The target is a putative phage metallopeptidase domain-containing protein.

Target sequence: MRVRSVAKRVKFEFESAEDVKERIHEIVNKLDLGHVDVINVYCVRSTGSGARAYARIWGLSKIFQFAAGFKPTYVIEVLSHYYDKLSEEEKIKVLIHELMHIPKTFSGALKPHSGKHHRINSREVNKLFQQYMEVDL

Starting nanobody (VHH), numbered sequentially along the chain: EVQLVESGGGLVQPGRSLTLSCAASGFTFGTDLLGWYRQAPGKQRELVAAIFFFRTNYADSVKGRFTISRDNAKNSIYLQMNSLRPEDTALYYCARIVDLGGGSFKIYWGQGTQVTVSS

Backbone model:
């Protein structure tokens, strides 16, 4: 007998996350991430996602840009159930992690956690966090 | 089963307004690329408006006149069409665009709702 979820359609809802947007702007400025076009980075807070993560990043791939006429776009989603419980330091580190997925081309593609010339791991996140903490704006 | 059901079409005079609705079911609403397309007689289907989270895009011919919006609680998207013109006459389709990977995609279409703008 196959085990089936009793859950119906998961009601995924989100709202604009101005607090996250403000933090993203600050991080991009303090870390001098000149390739990040903040106008085309959208921030949302979600409920009902089903994912077990603090945050996710969405890139609008080339095929979607072609199909629906978009410019390169990213959405950073913080999952309210997990993210809102974090300390301010932890929140900053989570957002740095998501920003590290954005390639220098700002193409709508996402960098994987490791590749030939980059890594996205806690060591690299902590390095950038220390840089963030050293900058007074 | 994925379903997209459009409503709100009709016959209207030039300069008037209509609101189209699209009710969605059979998939997790909210994270998909959704949109409105239209097809006039003898023409190819063309993009009207699209929405991804809160990010929107519009065809140049409708910018400033049409507004796409979403209501995740109702699993619905809308198209507010203002200042309608005869050239807006078309069958309007709700669409869900899915990236299949490998450089391909699939579009799920609704049945369409007719909008006719005529004196």
């Amino acid at each position: 007998m196959r085990v089936r979820s009793v859950a119906k359609r998961v009601k995924f809802e989100f709202e604009s996350a101005e607090d996250v947007k403000e933090r993203i702007h600050e991080i991009v400025n303090k870390l001098d991430l000149g390739h990040v076009d903040v106008i085309n980075v959208y921030c949302v807070r979600s409920t009902g996602s089903g994912a077990r993560a603090y945050a996710r990043i969405w890139g609008l791939s080339k095929i979607f840009q072609f199909a629906a006429g978009f410019k390169p776009t990213y959405v950073i989603e913080v999952l309210s159930h997990y993210y809102d419980k974090l300390s301010e330091e932890e929140k900053i580190k989570v957002l740095i992690h998501e920003l590290m997925h954005i390639p220098k081309t700002f193409s709508g593609a996402l960098k994987p956690h490791s590749g030939k010339h980059h890594r996205i791991n806690s060591r690299e996140v902590n390095k950038l966090f220390q840089q963030y903490m050293e900058v007074d704006l | 089963e994925v379903q997209l059901v459009e409503s709100g079409g009709g016959l209207v005079q030039p300069g008037r307004s209509l609101t189209l609705s699209c009710a969605a079911s059979g998939f997790t609403f909210g994270t998909d690329l959704l949109g409105w397309y239209r097809q006039a007689p003898g023409k190819q289907r063309e993009l009207v408006a699209a929405i991804f989270f809160f990010r929107t895009n519009y065809a140049d011919s409708v910018k400033g006149r049409f507004t796409i919006s979403r209501d995740n609680a109702k699993n619905s998207i809308y198209l507010q069409m203002n200042s309608l013109r005869p050239e807006d006459t078309a069958l309007y389709y709700c669409a869900r665009i899915v990236d299949l990977g490998g450089g391909s995609f699939k579009i799920y279409w609704g049945q369409g709702t007719q909008v006719t703008v005529s004196s």

Every structure and every effect on binding below is computed by a predictive model, and none is measured.

## Trial 1: G30D and D99L

The starting design is the first template. Its G30, in CDR1, grazes target F12 and F14, while D99, in CDR3, hydrogen-bonds to target S61 and rests against I63 and F64. The model estimates that G30D with D99L diminishes binding, so the template stays.

D30 now contacts target F12, and L99 keeps both hydrophobic contacts but cannot bond to S61. A short polar side chain may suit position 99 better, though either mutation could be responsible.

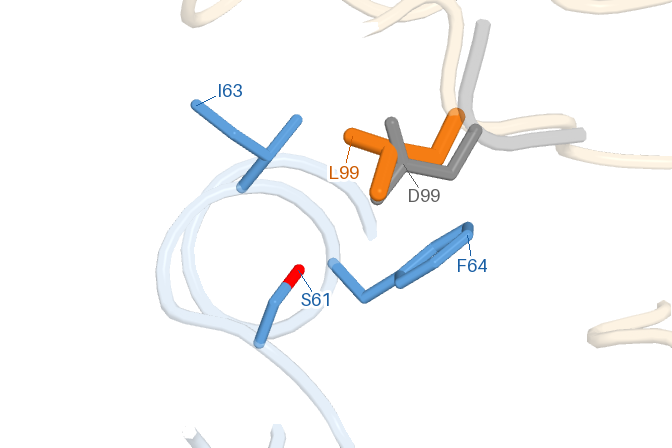
D99L beside target S61, I63 and F64, with the old side chain in gray, the new one in orange and target residues in blue. Throughout, dashed lines are the polar contacts of just the one model drawn; the text follows the consensus of the predictions, so the two can differ.

## Trial 2: R55N and T56Y

In CDR2, R55 lies against target Y42, F70 and T73, and T56 only brushes F70. With R55N and T56Y, predicted binding drops, and neither is kept.

N55 retains target Y42 and F70 but loses T73, while Y56 gains no real contact. The shorter reach of asparagine is a plausible cause, although the pair leaves this open.

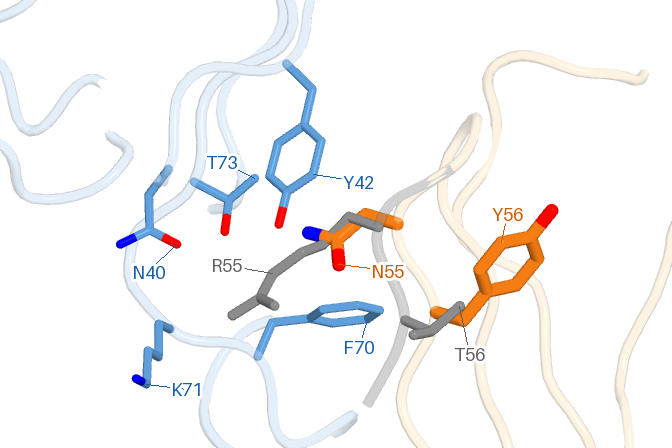
R55N and T56Y with target N40, Y42, F70 and T73.

## Trial 3: T28R

T28, in CDR1, makes marginal contact with target F12. With T28R in place, the binder is expected to bind about as well as before, and the template keeps threonine.

R28 reaches target F12 and S49 and hydrogen-bonds to the backbone of G48. The cost of ordering a long, flexible side chain may cancel these gains.

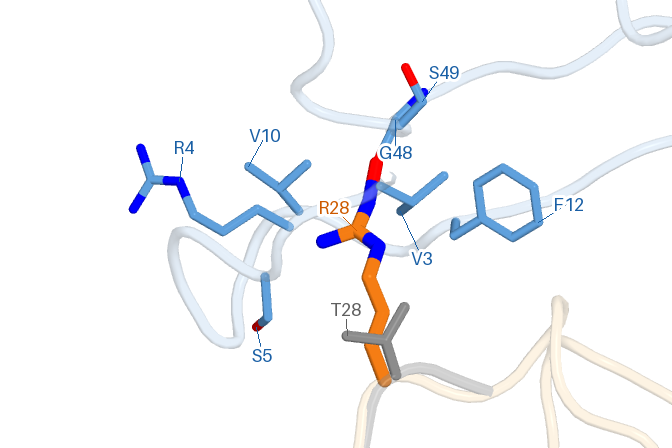
T28R with target F12, G48, S49 and nearby residues.

## Trial 4: A50I and T56Y

A50, in CDR2, sits against target F70, which binder T56 touches lightly. In this model, A50I with T56Y leaves the binder far worse at binding. Both are dropped.

The binder cannot be placed reliably, so there are no new contacts to interpret. Branched isoleucine may not fit where alanine meets the target ring, but T56Y has now appeared in two losing pairs and may share the blame.

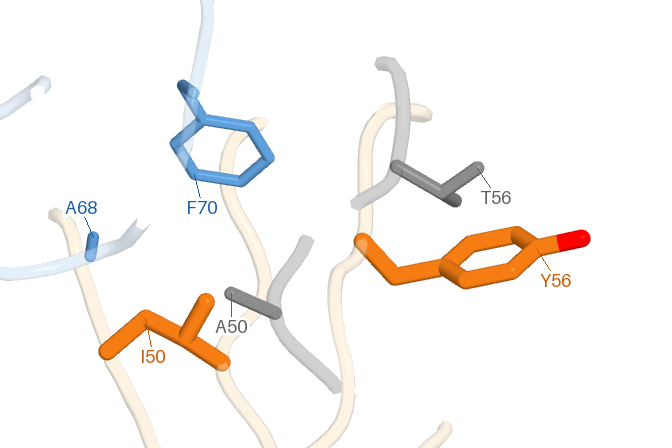
A50I and T56Y with target A68 and F70.

## Trial 5: F52W

F52, in CDR2, contacts target W58, L60 and V75. If F52W is applied, binding is predicted to go up, and this variant becomes the template.

W52 keeps all three partners and adds target G59 and T73. Elsewhere, binder R55 gains a hydrogen bond to target N40, binder N72 meets target F14, and binder F105 meets target F66. The larger indole ring probably covers this mostly hydrophobic patch more completely.

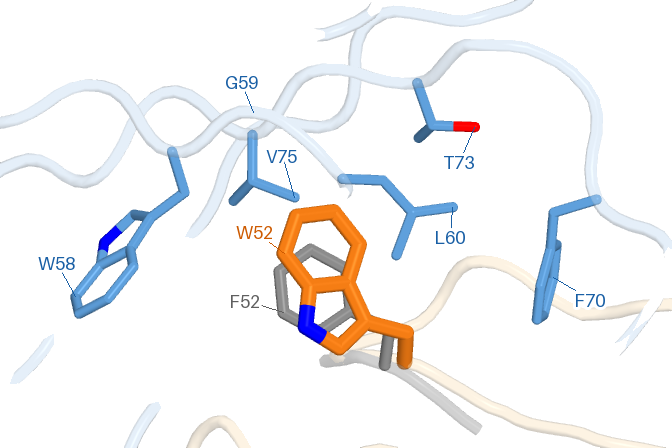
F52W with target W58, G59, L60, T73 and V75.

## Trial 6: F53L and S104V

F53, in CDR2, nestles among target F14, V44, W58 and V75, while S104, in CDR3, skims target I63. Swap in F53L and S104V and the design ends up a far weaker binder in the model. The template stands.

L53 loses target V44. Binder T31, F54 and R55 also lose their links to target F12, S16 and N40, respectively. Leucine probably cannot fill the space of an aromatic ring here. V104 remains peripheral, making it the less likely cause, though it is not tested alone.

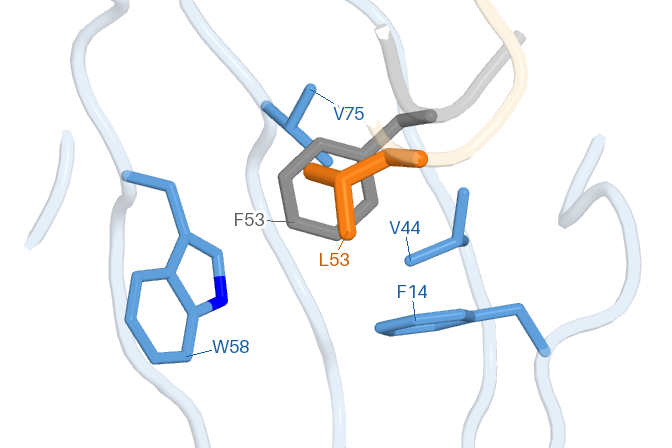
F53L with target F14, V44, W58 and V75.

## Trial 7: R55K and D99E

R55 hydrogen-bonds to target N40 and contacts Y42, F70 and T73. Binder D99 bonds to target S61 beside I63 and F64. The model estimates weaker binding for R55K with D99E, so neither carries forward.

K55 bonds to target Y42 but loses N40 and T73, while E99 keeps the contacts of aspartate. Both charges are preserved, which suggests that side-chain shape matters at one or both positions.

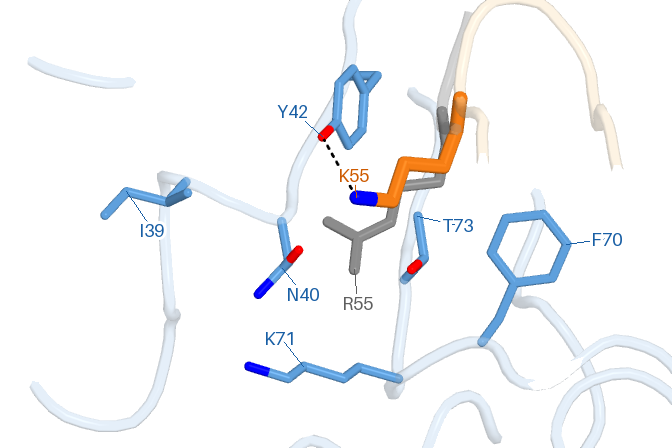
R55K with target N40, Y42, F70 and T73.

## Trial 8: L33Y and D99M

L33, in CDR1, fits against target F64, A68 and F70, and binder D99 meets target S61, I63 and F64. On trying L33Y with D99M, computed binding falls. The template is unchanged.

Y33 trades target A68 and F70 for L60, and M99 retains only target I63. Binder F105 also loses target F66 and A67. A looser fit along the target helix spanning I63 to A68 is the likely reason, and both mutations may contribute.

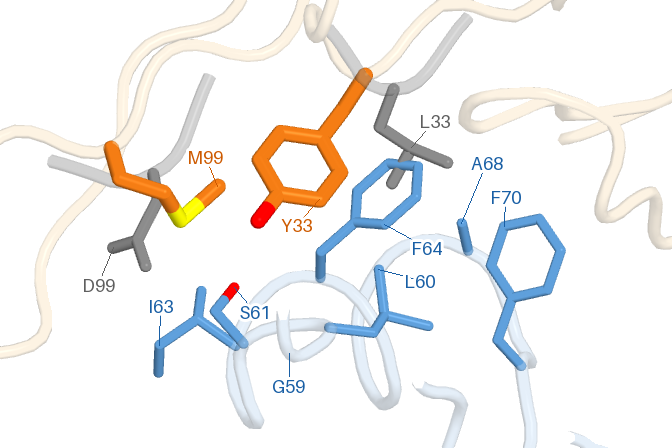
L33Y and D99M with target L60, S61, I63, F64, A68 and F70.

## Trial 9: I97F and F105Y

Both CDR3 residues face that helix: I97 touches target F64, and F105 touches target I63, F66 and A67. With I97F and F105Y in place, the binder is expected to bind better. Both enter the template.

F97 spans target F64 and A67. Y105 keeps target I63 and A67 but loses F66, and binder D99 loses contact with target I63. Broader coverage of the helix by F97 may explain the gain, but this trial does not separate the mutations.

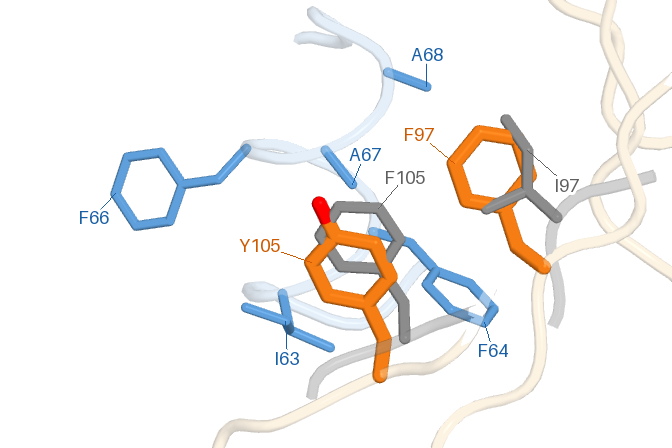
I97F and F105Y with target I63, F64, F66, A67 and A68.

## Trial 10: V98I and Y105F

In CDR3, V98 grazes target F64, and Y105 rests on target I63 and A67. In this model, V98I with Y105F appears to leave binding no better or worse, so the template stays.

I98 remains marginal, F105 has the same partners as tyrosine, and binder R55 gains a bond to target Y42. Unless the two mutations offset each other, the hydroxyl at 105 matters little, which points toward F97 in the previous trial.

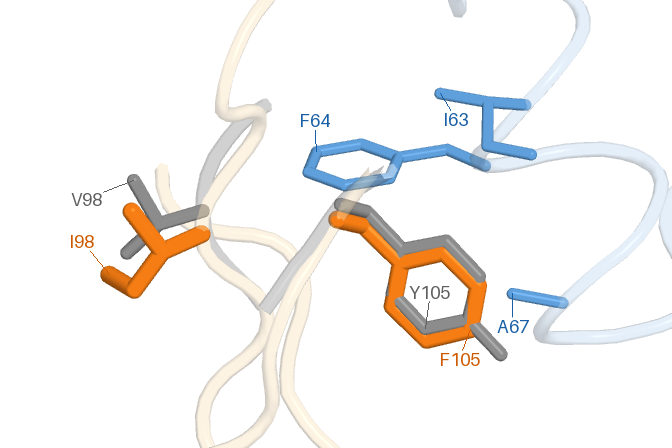
V98I and Y105F with target I63, F64 and A67.

## Trial 11: D32S and F54V

D32, in CDR1, has no consistent contact with the target. F54, in CDR2, lies across target F14, E15, S16 and V44. If D32S and F54V are applied, predicted binding rises, and the pair joins the template.

V54 keeps target F14 and V44 and exchanges E15 and S16 for Y42. Binder R55 gains a hydrogen bond to target Y42, and binder N72 gains one to the backbone of target F12. Binder F97 adds target A68, while binder F53 loses target V44. The smaller valine may let CDR2 settle better against the target strands. S32 still has no steady partner, but removing a charge there could also help.

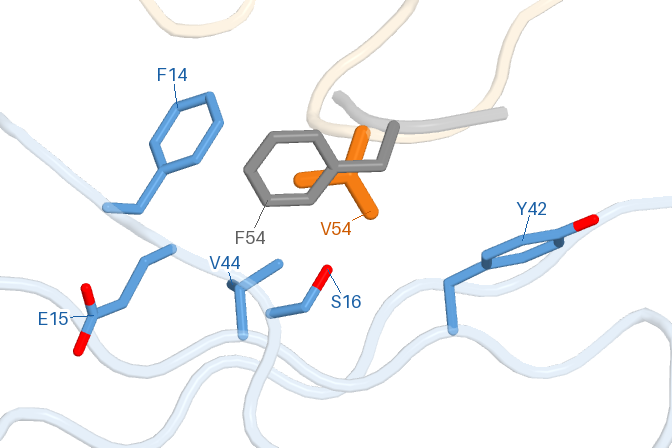
F54V with target F14, E15, S16, Y42 and V44.

## Trial 12: N57Y

N57, in CDR2, hydrogen-bonds to the backbone of target A68 and G69 and touches F70. Swapping in N57Y gives a weaker predicted binder, so asparagine stays.

Y57 leans on target G69 and F70 but makes neither bond. A compact amide probably suits the backbone at the end of the helix better than a bulky ring does.

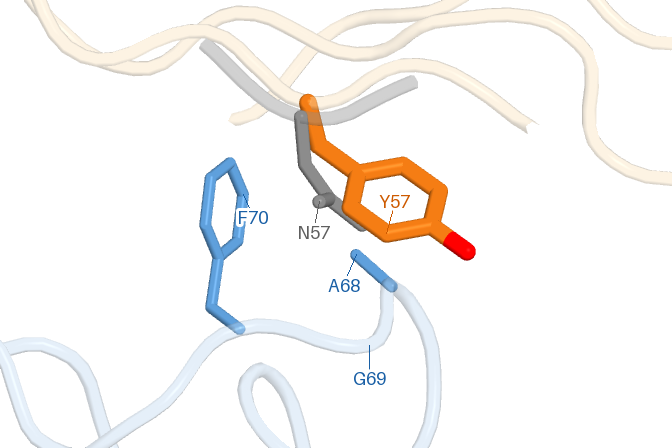
N57Y with target A68, G69 and F70.

## Trial 13: L33W and R55I

L33 contacts target F64, A68 and F70. Binder R55 now hydrogen-bonds to target N40, Y42 and T73 and lies against F70. By the model's estimate, L33W with R55I greatly diminishes binding. Neither is kept.

W33 has the same partners as leucine, whereas I55 loses all three hydrogen bonds. Binder W52 also loses target T73, and binder V54 loses target Y42. The missing polar network is the likelier cause, though the bulk of W33 may add to it.

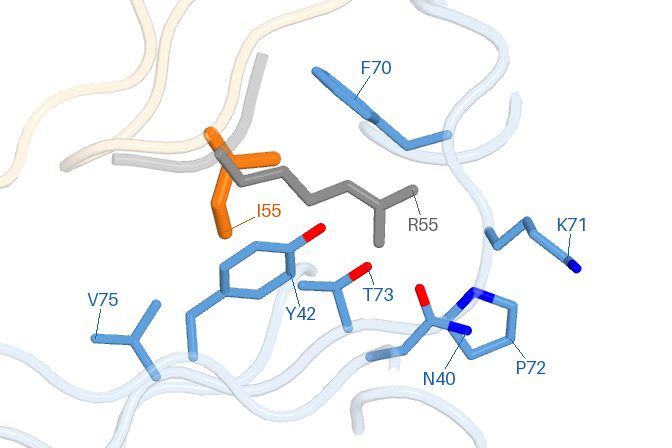
R55I with target N40, Y42, F70 and T73.

## Trial 14: R55F

Here R55, with its bonds to target N40, Y42 and T73, is mutated alone. With R55F, binding drops sharply according to the model, and the template keeps arginine.

F55 contacts target Y42, F70, T73 and V75 but forms no hydrogen bonds. Binder V54 loses target V44, and binder N72 loses its bond to target F12. Hydrophobic contact apparently cannot replace a guanidinium group that bonds to several partners, consistent with the asparagine, lysine and isoleucine variants.

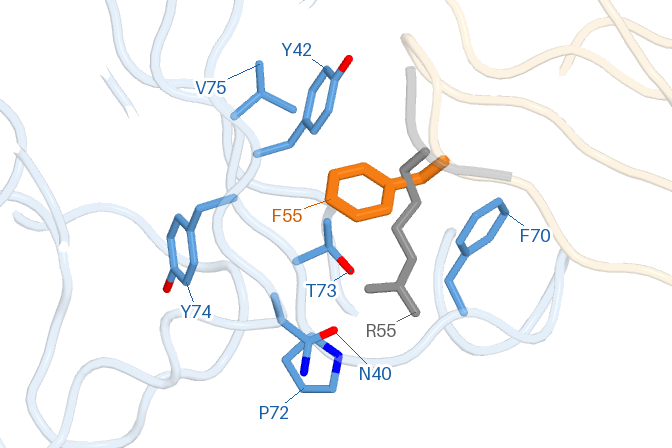
R55F with target N40, Y42, F70, T73 and V75.

## Trial 15: T56G

T56 only skims target F70. With T56G in place, modelled binding is about the same, and the template is retained.

G56 is equally peripheral, so the threonine side chain seems to contribute little. Binder L33 loses target A68, and binder D99 loses its bond to target S61, suggesting that neither contact is indispensable.

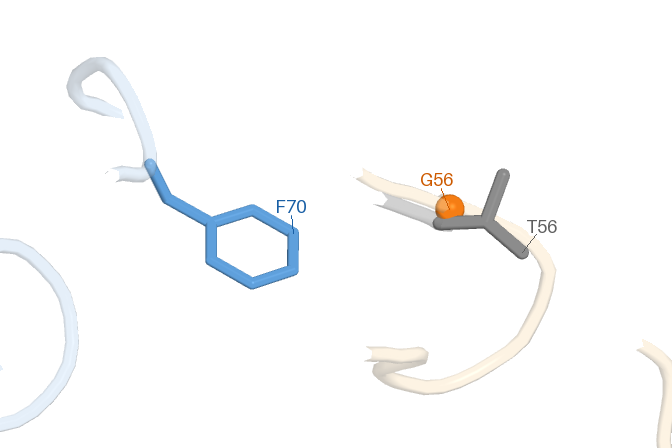
T56G with target F70.

## Trial 16: W52N

W52 covers target W58, G59, L60, T73 and V75. In this model, W52N appears to leave the binder much worse at binding, so tryptophan stays.

The predicted placement is too uncertain to assign contacts. A small polar residue probably leaves the hydrophobic patch uncovered, in keeping with the preference for tryptophan over phenylalanine.

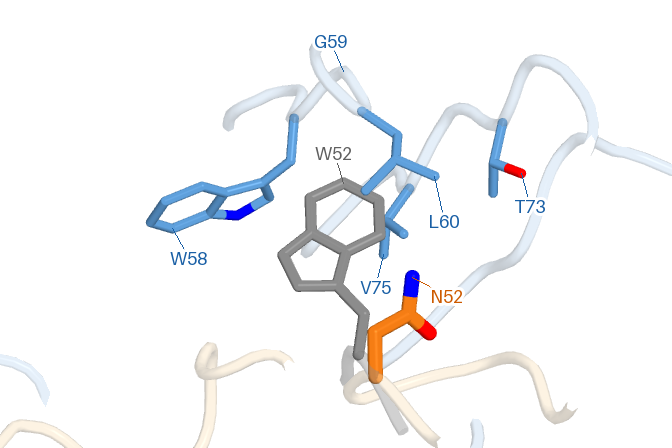
W52N with target W58, G59, L60, T73 and V75.

## Trial 17: L33Y

L33, which meets target F64, A68 and F70, is now mutated on its own. If L33Y is applied, binding is predicted to go down. Leucine is retained.

As in trial 8, Y33 gives up target A68 and F70 for L60, this time also bonding to the backbone of S61. Binder F97 loses target A68, binder D99 loses target F64, and binder R55 loses its bond to target T73. The longer ring seems to disturb the surrounding fit more than its new bond repays.

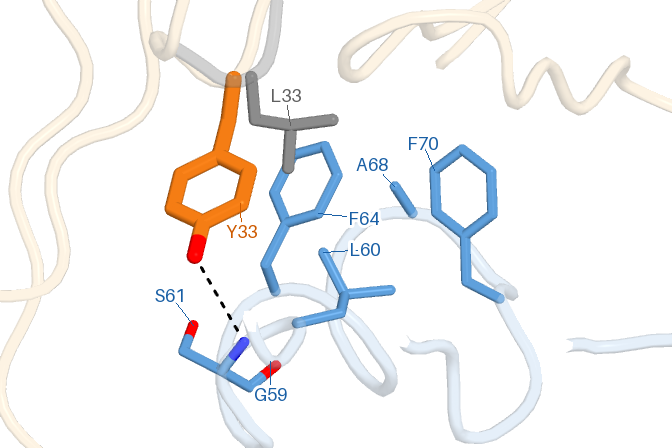
L33Y with target L60, S61, F64, A68 and F70.

## Trial 18: F53Y and S104G

F53 sits among target F12, F14, W58 and V75, and binder S104 brushes target I63. Swap in F53Y and S104G and the result is a far weaker predicted binder. Both are dropped.

Y53 hydrogen-bonds to target W58 but loses F12, while G104 stays marginal. Binder T31 loses target W58, and binder R55 loses its bond to target T73. A hydroxyl may fit poorly in this hydrophobic cluster. However, both trials at position 53 also mutate S104, so an effect on CDR3 shape remains possible.

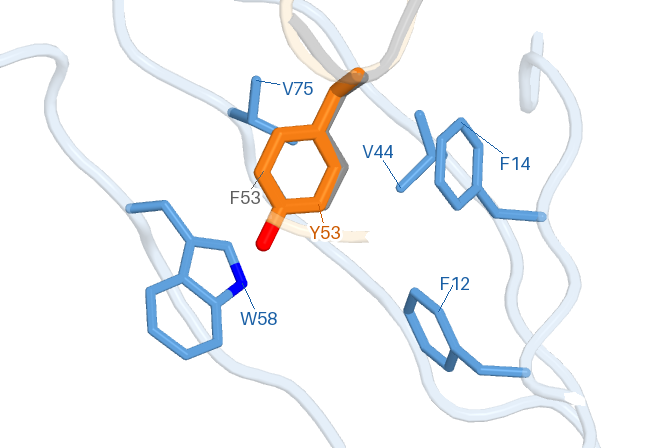
F53Y with target F12, F14, V44, W58 and V75.

## Final design

The best design is the template from trial 11, carrying D32S, F52W, F54V, I97F and F105Y. It is predicted to bind far better than the start, and its interface is modelled with confidence.

Final sequence: EVQLVESGGGLVQPGRSLTLSCAASGFTFGTSLLGWYRQAPGKQRELVAAIWFVRTNYADSVKGRFTISRDNAKNSIYLQMNSLRPEDTALYYCARFVDLGGGSYKIYWGQGTQVTVSS

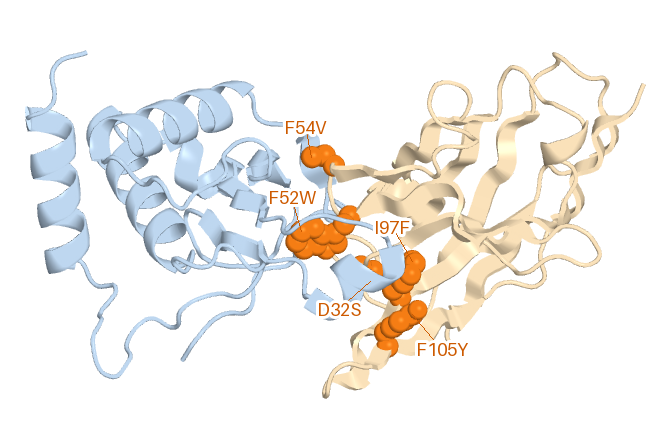
The whole final complex, with the target in pale blue, the binder in pale orange and side chains that differ from the start as orange spheres.

## What this target wants

The predictions favor an interface centred on binder CDR2. Position 52 prefers tryptophan over the hydrophobic patch at target W58, L60 and V75. Position 55 prefers arginine, bonding to target N40, Y42 and T73, and position 57 prefers asparagine, bonding to the backbone of target A68 and G69. Single mutations support all three. Paired mutations suggest phenylalanine at 53 and a compact valine at 54.

Along the target helix, the predictions favor leucine at binder position 33 and, less certainly, phenylalanine at 97 and aspartate at 99. Either phenylalanine or tyrosine seems to serve at 105. The peripheral mutations T28R, T56G and V98I show no clear benefit.

The predictions argue against a small polar residue at 52, replacing the hydrogen-bonding side chains at 55 or 57 with rings, and large aromatics at 33. Extra bulk at 50 and leucine or tyrosine at 53 are probably best avoided too. An added contact or hydrogen bond is not enough by itself, particularly when it disturbs the fit of neighbouring residues.